# Stepwise mutation of an antibody Fv against a HEPN domain-containing protein

The target is a HEPN domain-containing protein: MKIDELSLSYLKKAQVRFKALSFYKDNEAYSDVVREAQELVELLLKAVLRAIGVEVPKVHDVSRTLEKHRPLLPLALAESLDDIKKISKRLRKERELSFYGAEDFIPTEEYSLEDAELAINDAEFVLKAVQTVFKRH

The starting Fv, with heavy (H:) and light (L:) chains each numbered sequentially: VH: EVQLVQSGAEVKKPGSSVKVSCKASGGTFSFKRFSWVRQAPGQGLEWMGGIIRTFDLTNYAQKFQGRVTITADESTSTAYMELSSLRSEDTAVYYCARREDTKKIFRESWGQGTLVTVSS VL: NFMLTQPHSVSESPGKTVTISCTRSSGDIGIYSVYWYQQRPGSAPTTVIYRDKKRPSGVPDRFSGSIDSSSNSASLTISGLKTEDEADYYCQSYNYPRYVHVFGGGTKLTVL

The predicted pose of the binder on its target:
């Protein structure tokens, strides 16, 4: 698998964004934690697709494209793919709800500490799994 | 204040199913975070599962995976827990609980408990 | 999968201080919030500590919570012990990656 500068740039950007999640949580910006975690997971999955030489689709959930190319993934990432797909789907739920209407929208003040904690752990799981791709050239 | 009122005590035979209800009243209803917790006679609290609306996520403890189903009906403000393939070890008081832990407020409400007795 | 281990029982005299430990078997206790519950016989549990050390409205300030990262444990401390504090006490935290809650085994507090 070839690693190029753009793939590494996506990973580095994701790592910085991951550190920012704890800042948002510490300031009780729980909705921002959830939103940023979703964007972070999307960025990480796009970095993997680029690293394996697959065209990045213009959709928010690229996990289906990753499944199609499972044989190209390092074993550690391939073993985590089912969990990554579940994470991608549940974090994307916020964006899909906003698309379908305001009554499904969760007001900013209704986000909980537990929502933020779960989002951070989901993002960390995906980040650690994706890092295995960039440990191998 | 949100109050949680559960359905009444039940006596069941081994191998059957039970469905316990938990109706929320008093204040703004929300299914953002709720749990089902049981307590066998003389034993500790045991988490069975719950729903997190933010992620459309229903999770179960590994011990109950495949036997428990947790659902909610927002139109009636009622949550349900159904436990199948009942055994004598399932004799317990079953609680529903709702937690609100946001920037503005912490609040946690528990139902009164429902005794389910499994005997032949 | 992890466990929260509590002493089975503790006892102390009125006016004294008691500490109930809650040790996490794996994963860092400092990552997820720890909650403490009081349960009197025949009653549902009530929350006495949330987010490691915060008290819900109506809980006396003689109840306090703490985290010790070096022993991977949480503690509930009750100072100025009163006979009405006699109850069962449970800690609770979360289980990643399945997002499940885990209770400690419970501690019976006797006030003598």

All structures and binding outcomes here are computed predictions, and none has been measured.

## Step 1: H:D56S + H:R99L

In our computational screen, H:D56S + H:R99L is predicted to weaken binding greatly relative to the starting design. In that design, H:D56 in CDR-H2 forms a salt bridge with target K93, while H:R99 in CDR-H3 only grazes target E114.

The variant cannot be placed reliably on the target, so its contacts are unknown. Each mutation removes a charge that faces an opposite one, which plausibly explains the loss, but their effects cannot be separated. The starting design remains the incumbent.

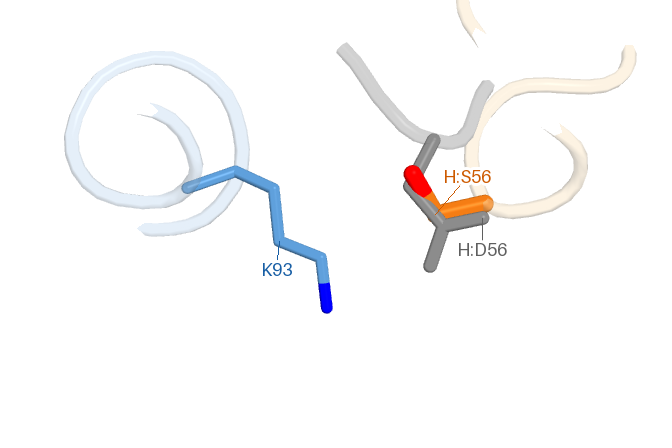
H:D56S is shown near target K93 with the variant laid onto the earlier design's pose, the old side chain in gray, the new one in orange and the target residue in blue. Each close-up shows one of several predicted models, with close polar atoms joined by dashes; the text counts only contacts that most of the models share.

## Step 2: H:R33H + L:D28S

The predicted effect of H:R33H + L:D28S on binding is favorable. In CDR-H1, H:R33 lies against target E114 and forms a salt bridge with it. The histidine keeps the packing and replaces the ion pair with hydrogen bonds to target S112, E114 and D115. L:28, in CDR-L1, has no lasting contact with the target as either aspartate or serine.

A compact ring that can both donate and accept hydrogen bonds may fit this polar cluster better than a long arginine. Removing a negative charge from a binder that faces an acidic surface could also help, so neither mutation earns sole credit. Both are carried forward.

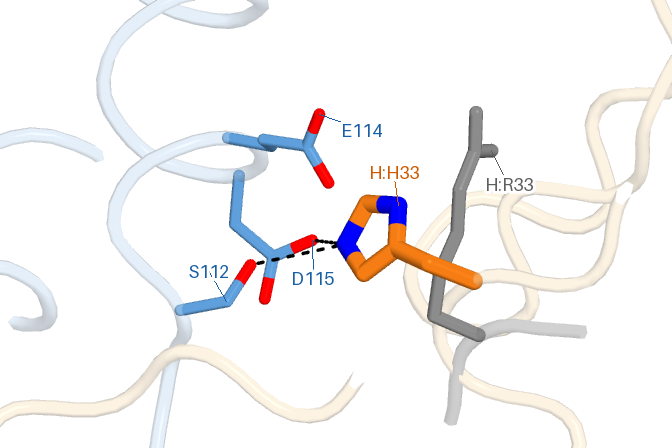
H:R33H is shown with target S112, E114 and D115.

## Step 3: H:K103N

The H:K103N variant looks, in the predictions, like neither a better nor a worse binder than the incumbent. H:K103 in CDR-H3 rests against target E28. Asparagine keeps that contact, hydrogen-bonds to the E28 backbone and also meets target Y30.

The added contacts bring no evident gain, perhaps because the new hydrogen bond only offsets the loss of a positive charge near a glutamate. The lysine stays.

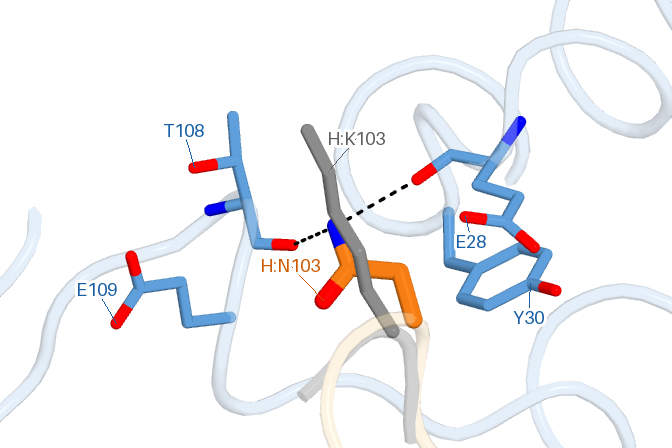
H:K103N is shown with target E28, Y30, T108 and E109.

## Step 4: H:D101P

H:D101P is predicted to weaken binding severely. In the incumbent, H:D101 in CDR-H3 makes a main-chain hydrogen bond with the backbone of target L113. The proline variant yields no trustworthy complex.

Proline lacks an amide hydrogen and restricts backbone geometry, so it probably either prevents this pairing or reshapes the loop that presents it. Even a contact made through the main chain can limit the choice of residue. The mutation is discarded.

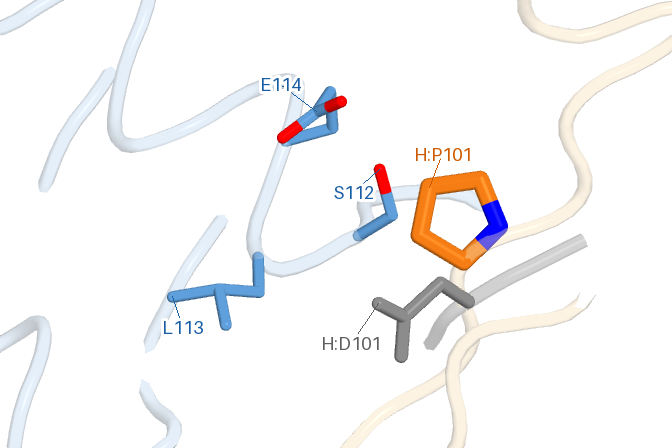
H:D101P is shown with target S112, L113 and E114.

## Step 5: H:H33R + H:D56G

The computed effect of H:H33R + H:D56G on binding is detrimental. Arginine at H:33 restores the salt bridge to target E114 but gives up the histidine's hydrogen bonds across S112, E114 and D115. Glycine at H:56 loses the salt bridge to target K93 and finds no stable partner. Elsewhere, H:F55 loses its contact with target L91, and H:R99 its salt bridge with target E114.

The losses thus reach beyond the mutated sites, possibly in part because glycine loosens CDR-H2 beside H:F55. Either mutation could be responsible, and neither is kept.

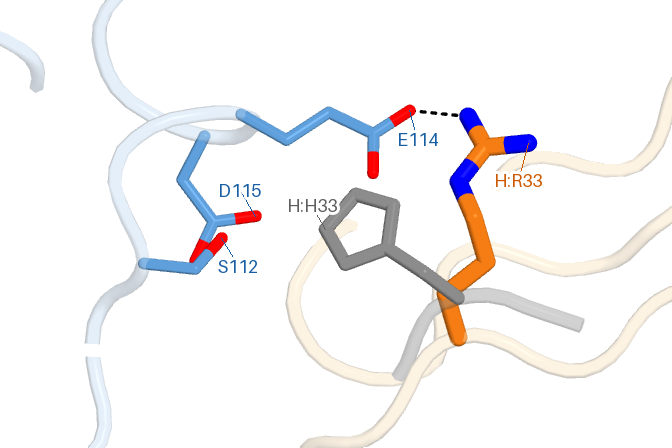
H:H33R is shown with target S112, E114 and D115.

## Step 6: H:T102W + L:Y32Q

The H:T102W + L:Y32Q variant is modelled as a far worse binder than the incumbent. H:T102 in CDR-H3 nestles against target loop residues E110, Y111 and S112, whereas L:Y32 in CDR-L1 only brushes target E117 and N121.

No dependable binding mode emerges for the variant. Tryptophan may be too large for the space that threonine fills, although the loss of the tyrosine ring could contribute as well. The incumbent stands.

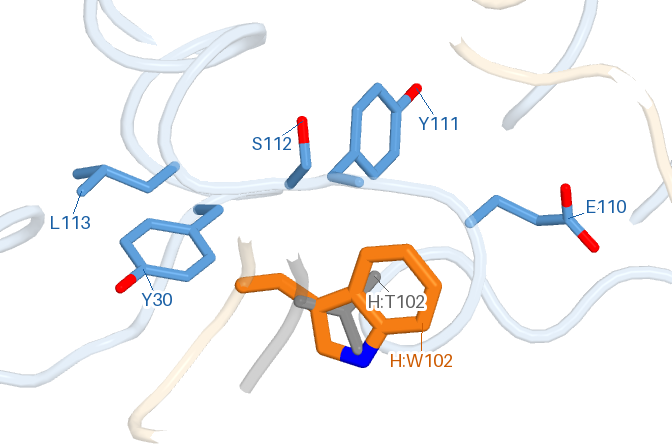
H:T102W is shown with target Y30, E110, Y111, S112 and L113.

## Step 7: L:S33D

In our screen, L:S33D is predicted to weaken binding sharply. L:S33 in CDR-L1 makes only marginal contact with target L113 and E117, yet with aspartate there the Fv has no well-defined position on the target.

A carboxylate between a leucine and a glutamate would probably be both poorly solvated and repelled. A lightly engaged position can therefore still be selective. The serine is retained.

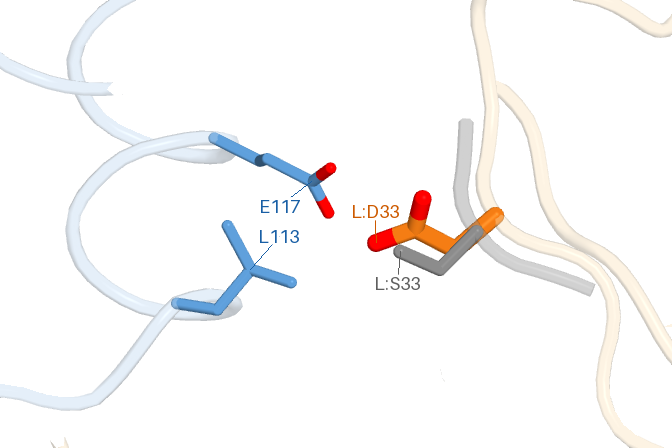
L:S33D is shown with target L113 and E117.

## Step 8: H:L57V

The predicted effect of H:L57V on binding is neutral. H:L57 in CDR-H2 skims target R90 and L118, and valine sits more firmly against both. L:Y99 also gains packing with target E117 and hydrogen bonds to the backbone of E117 and L118. Meanwhile, target E114 loses its hydrogen bond with H:H33 and its packing with L:Y94.

The gains and losses appear to cancel, suggesting that either aliphatic side chain serves here. The incumbent keeps its leucine.

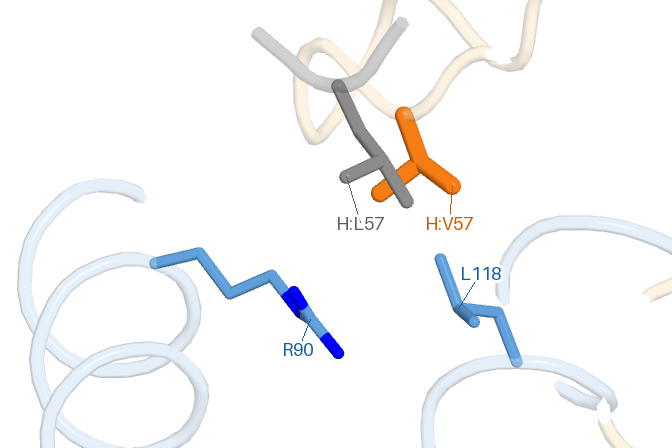
H:L57V is shown with target R90 and L118.

## Step 9: L:R51K

The L:R51K variant looks, by computation, like a better binder than the incumbent. L:R51 in CDR-L2 forms a salt bridge with target E28, hydrogen-bonds to Y30 and leans on L113. Lysine keeps the salt bridge and the packing, though not the Y30 bond in this model.

The gains lie elsewhere: L:K54 forms its own salt bridge with target E28, L:Y32 settles against target E117, and H:L57 against target L118. H:H33 loses its hydrogen bond to target E114. The smaller cationic group may let the Fv seat a little differently while preserving the charge pair. L:R51K joins the incumbent.

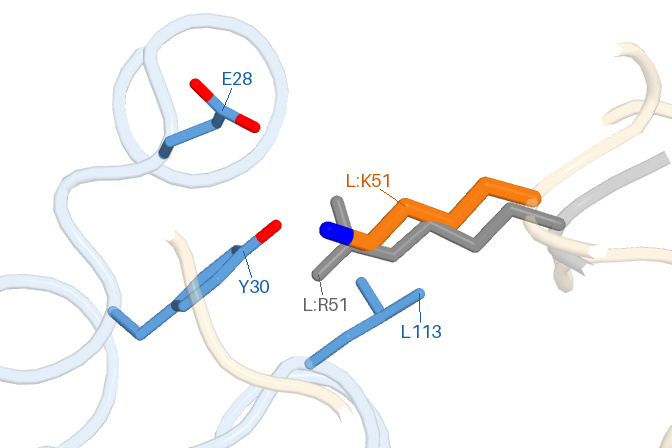
L:R51K is shown with target E28, Y30 and L113.

## Step 10: L:N95S

L:N95S is predicted to strengthen binding. L:N95 in CDR-L3 scarcely reaches target N121, whereas the serine hydrogen-bonds to it through its own backbone. L:Y32 also comes to rest against target N121.

Because the new bond uses the main chain, the benefit is probably indirect, with a smaller side chain allowing the loop to approach the target helix. The variant becomes the incumbent.

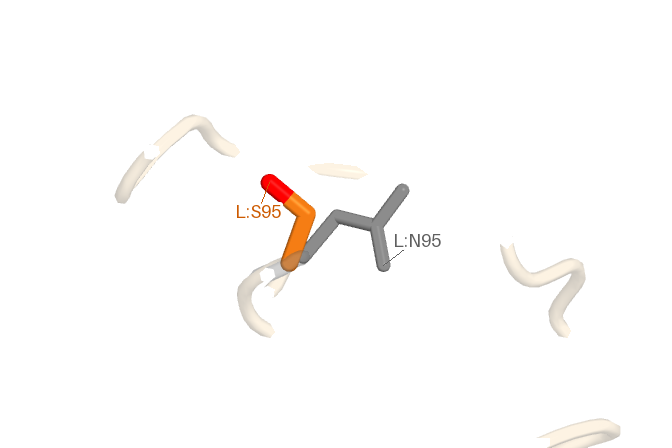
L:N95S is shown with no target residue close enough to be drawn.

## Step 11: L:Y96D

The modelled effect of L:Y96D on binding is unfavorable. L:Y96 in CDR-L3 lies across target helix residues E124, F125 and K128. Aspartate trades this packing for a hydrogen bond to target N121 and puts its negative charge close to E124.

The backbone of L:P97 gains a hydrogen bond to target N121, but the proline loses contact with target F125, and the N121 contacts gained in step 10 disappear. The new polar bonds apparently cannot repay the lost aromatic surface and the added repulsion. The tyrosine stays.

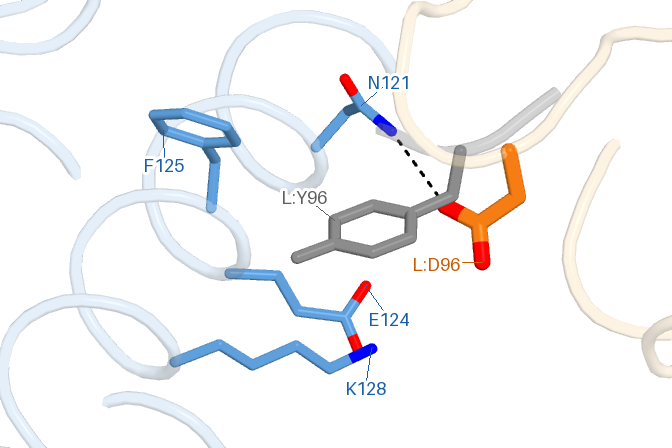
L:Y96D is shown with target N121, E124, F125 and K128.

## Step 12: H:H33R + L:S95N

The H:H33R + L:S95N variant is expected to be a much worse binder than the incumbent. Both mutations restore starting residues. They replace H:H33, which hydrogen-bonds to target S112 and D115 and lies against E114, and L:S95, whose backbone bonds to target N121.

The resulting complex is too uncertain for contacts to be read. The outcome agrees with the preference for serine in step 10 and is consistent with a role for the histidine, though it does not isolate one. Neither reversion is adopted.

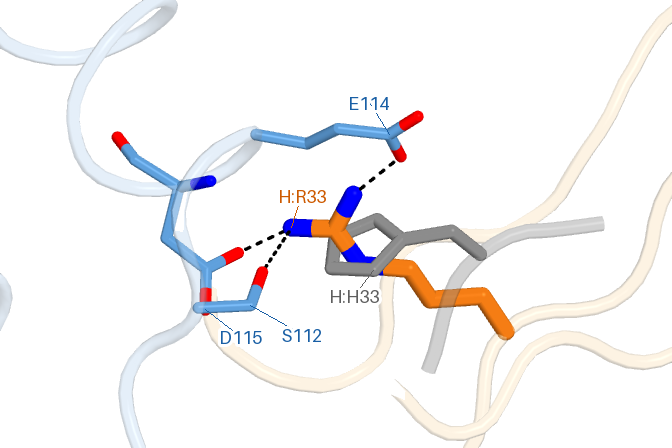
H:H33R is shown beside target S112, E114 and D115.

## Step 13: L:K54R + L:S95D

In our screen, L:K54R + L:S95D is predicted to weaken binding greatly. In the incumbent, L:K54 in CDR-L2 pairs with target E28, and L:S95 makes its backbone hydrogen bond to target N121. The variant settles into no reliable arrangement with the target.

Aspartate resembles the disfavored asparagine in size and adds negative charge near an acidic helix, which makes it a plausible cause. Arginine keeps the charge at L:54, but its bulkier head group could also be at fault. The incumbent is unchanged.

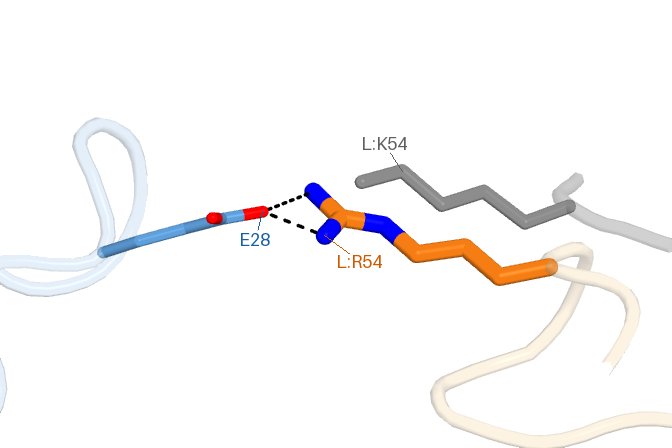
L:K54R is shown with target E28.

## Step 14: L:K51R

The predicted effect of L:K51R on binding is neutral. In this background, lysine and arginine both form a salt bridge with target E28, hydrogen-bond to Y30 and contact L113. With arginine, H:T102 gains packing with target Y111, and the backbone bond to target N121 shifts from L:S95 to L:P97. Packing is lost between H:D101 and target L113, and between L:Y96 and target K128.

The advantage of lysine in step 9 does not reappear, and the contacts do not clearly say why. It may depend on the residue at L:95, or partly reflect variation among predictions. The lysine is kept.

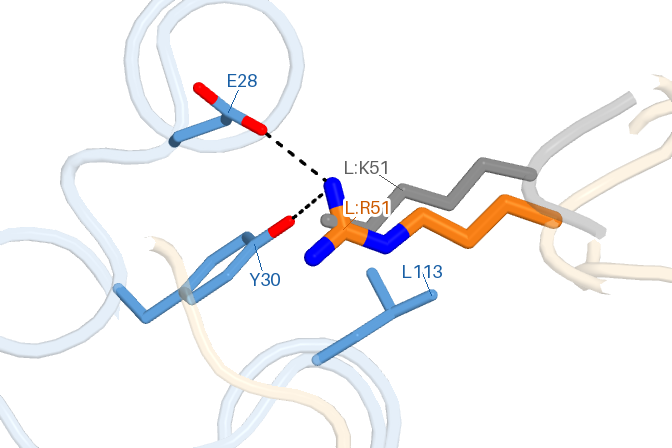
L:K51R is shown with target E28, Y30 and L113.

## The final design

The best design is the incumbent from step 10, H:R33H + L:D28S + L:R51K + L:N95S. It is predicted to bind far better than the starting Fv, and its interface is modelled with moderate confidence.

Its sequence is: VH: EVQLVQSGAEVKKPGSSVKVSCKASGGTFSFKHFSWVRQAPGQGLEWMGGIIRTFDLTNYAQKFQGRVTITADESTSTAYMELSSLRSEDTAVYYCARREDTKKIFRESWGQGTLVTVSS VL: NFMLTQPHSVSESPGKTVTISCTRSSGSIGIYSVYWYQQRPGSAPTTVIYKDKKRPSGVPDRFSGSIDSSSNSASLTISGLKTEDEADYYCQSYSYPRYVHVFGGGTKLTVL

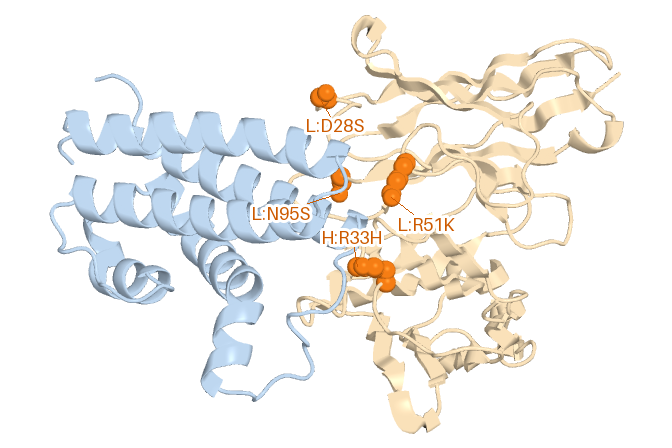
The final complex is shown with the target in pale blue, the binder in pale orange and the side chains that differ from the start as orange spheres.

## What this target wants from a binder

The predictions favor hydrogen-bonding groups and well-placed cations against this largely acidic surface. Target E28 pairs with L:K54 and with a positive residue at L:51, where lysine does at least as well as arginine. Target S112, E114 and D115 appear suited to histidine at H:33, although that position never changes alone. Serine is favored at L:33 beside target E117 and at L:95 beside target N121, while target K93 offers a partner for the acidic H:D56.

Nonpolar contact comes from H:F55 on target V34, L91 and L118, from L:Y99 along target E114, E117, L118 and N121, and from L:Y96 on target E124, F125 and K128. Of these, only L:96 is probed, and tyrosine is preferred to aspartate. Leucine and valine serve about equally at H:57.

The predictions disfavor aspartate at L:33 or L:96 and proline at H:101, where the backbone pairs with target L113. On the weaker evidence of paired mutations, they also argue against aspartate at L:95, a bulky residue at H:102 and removal of the charge at H:56.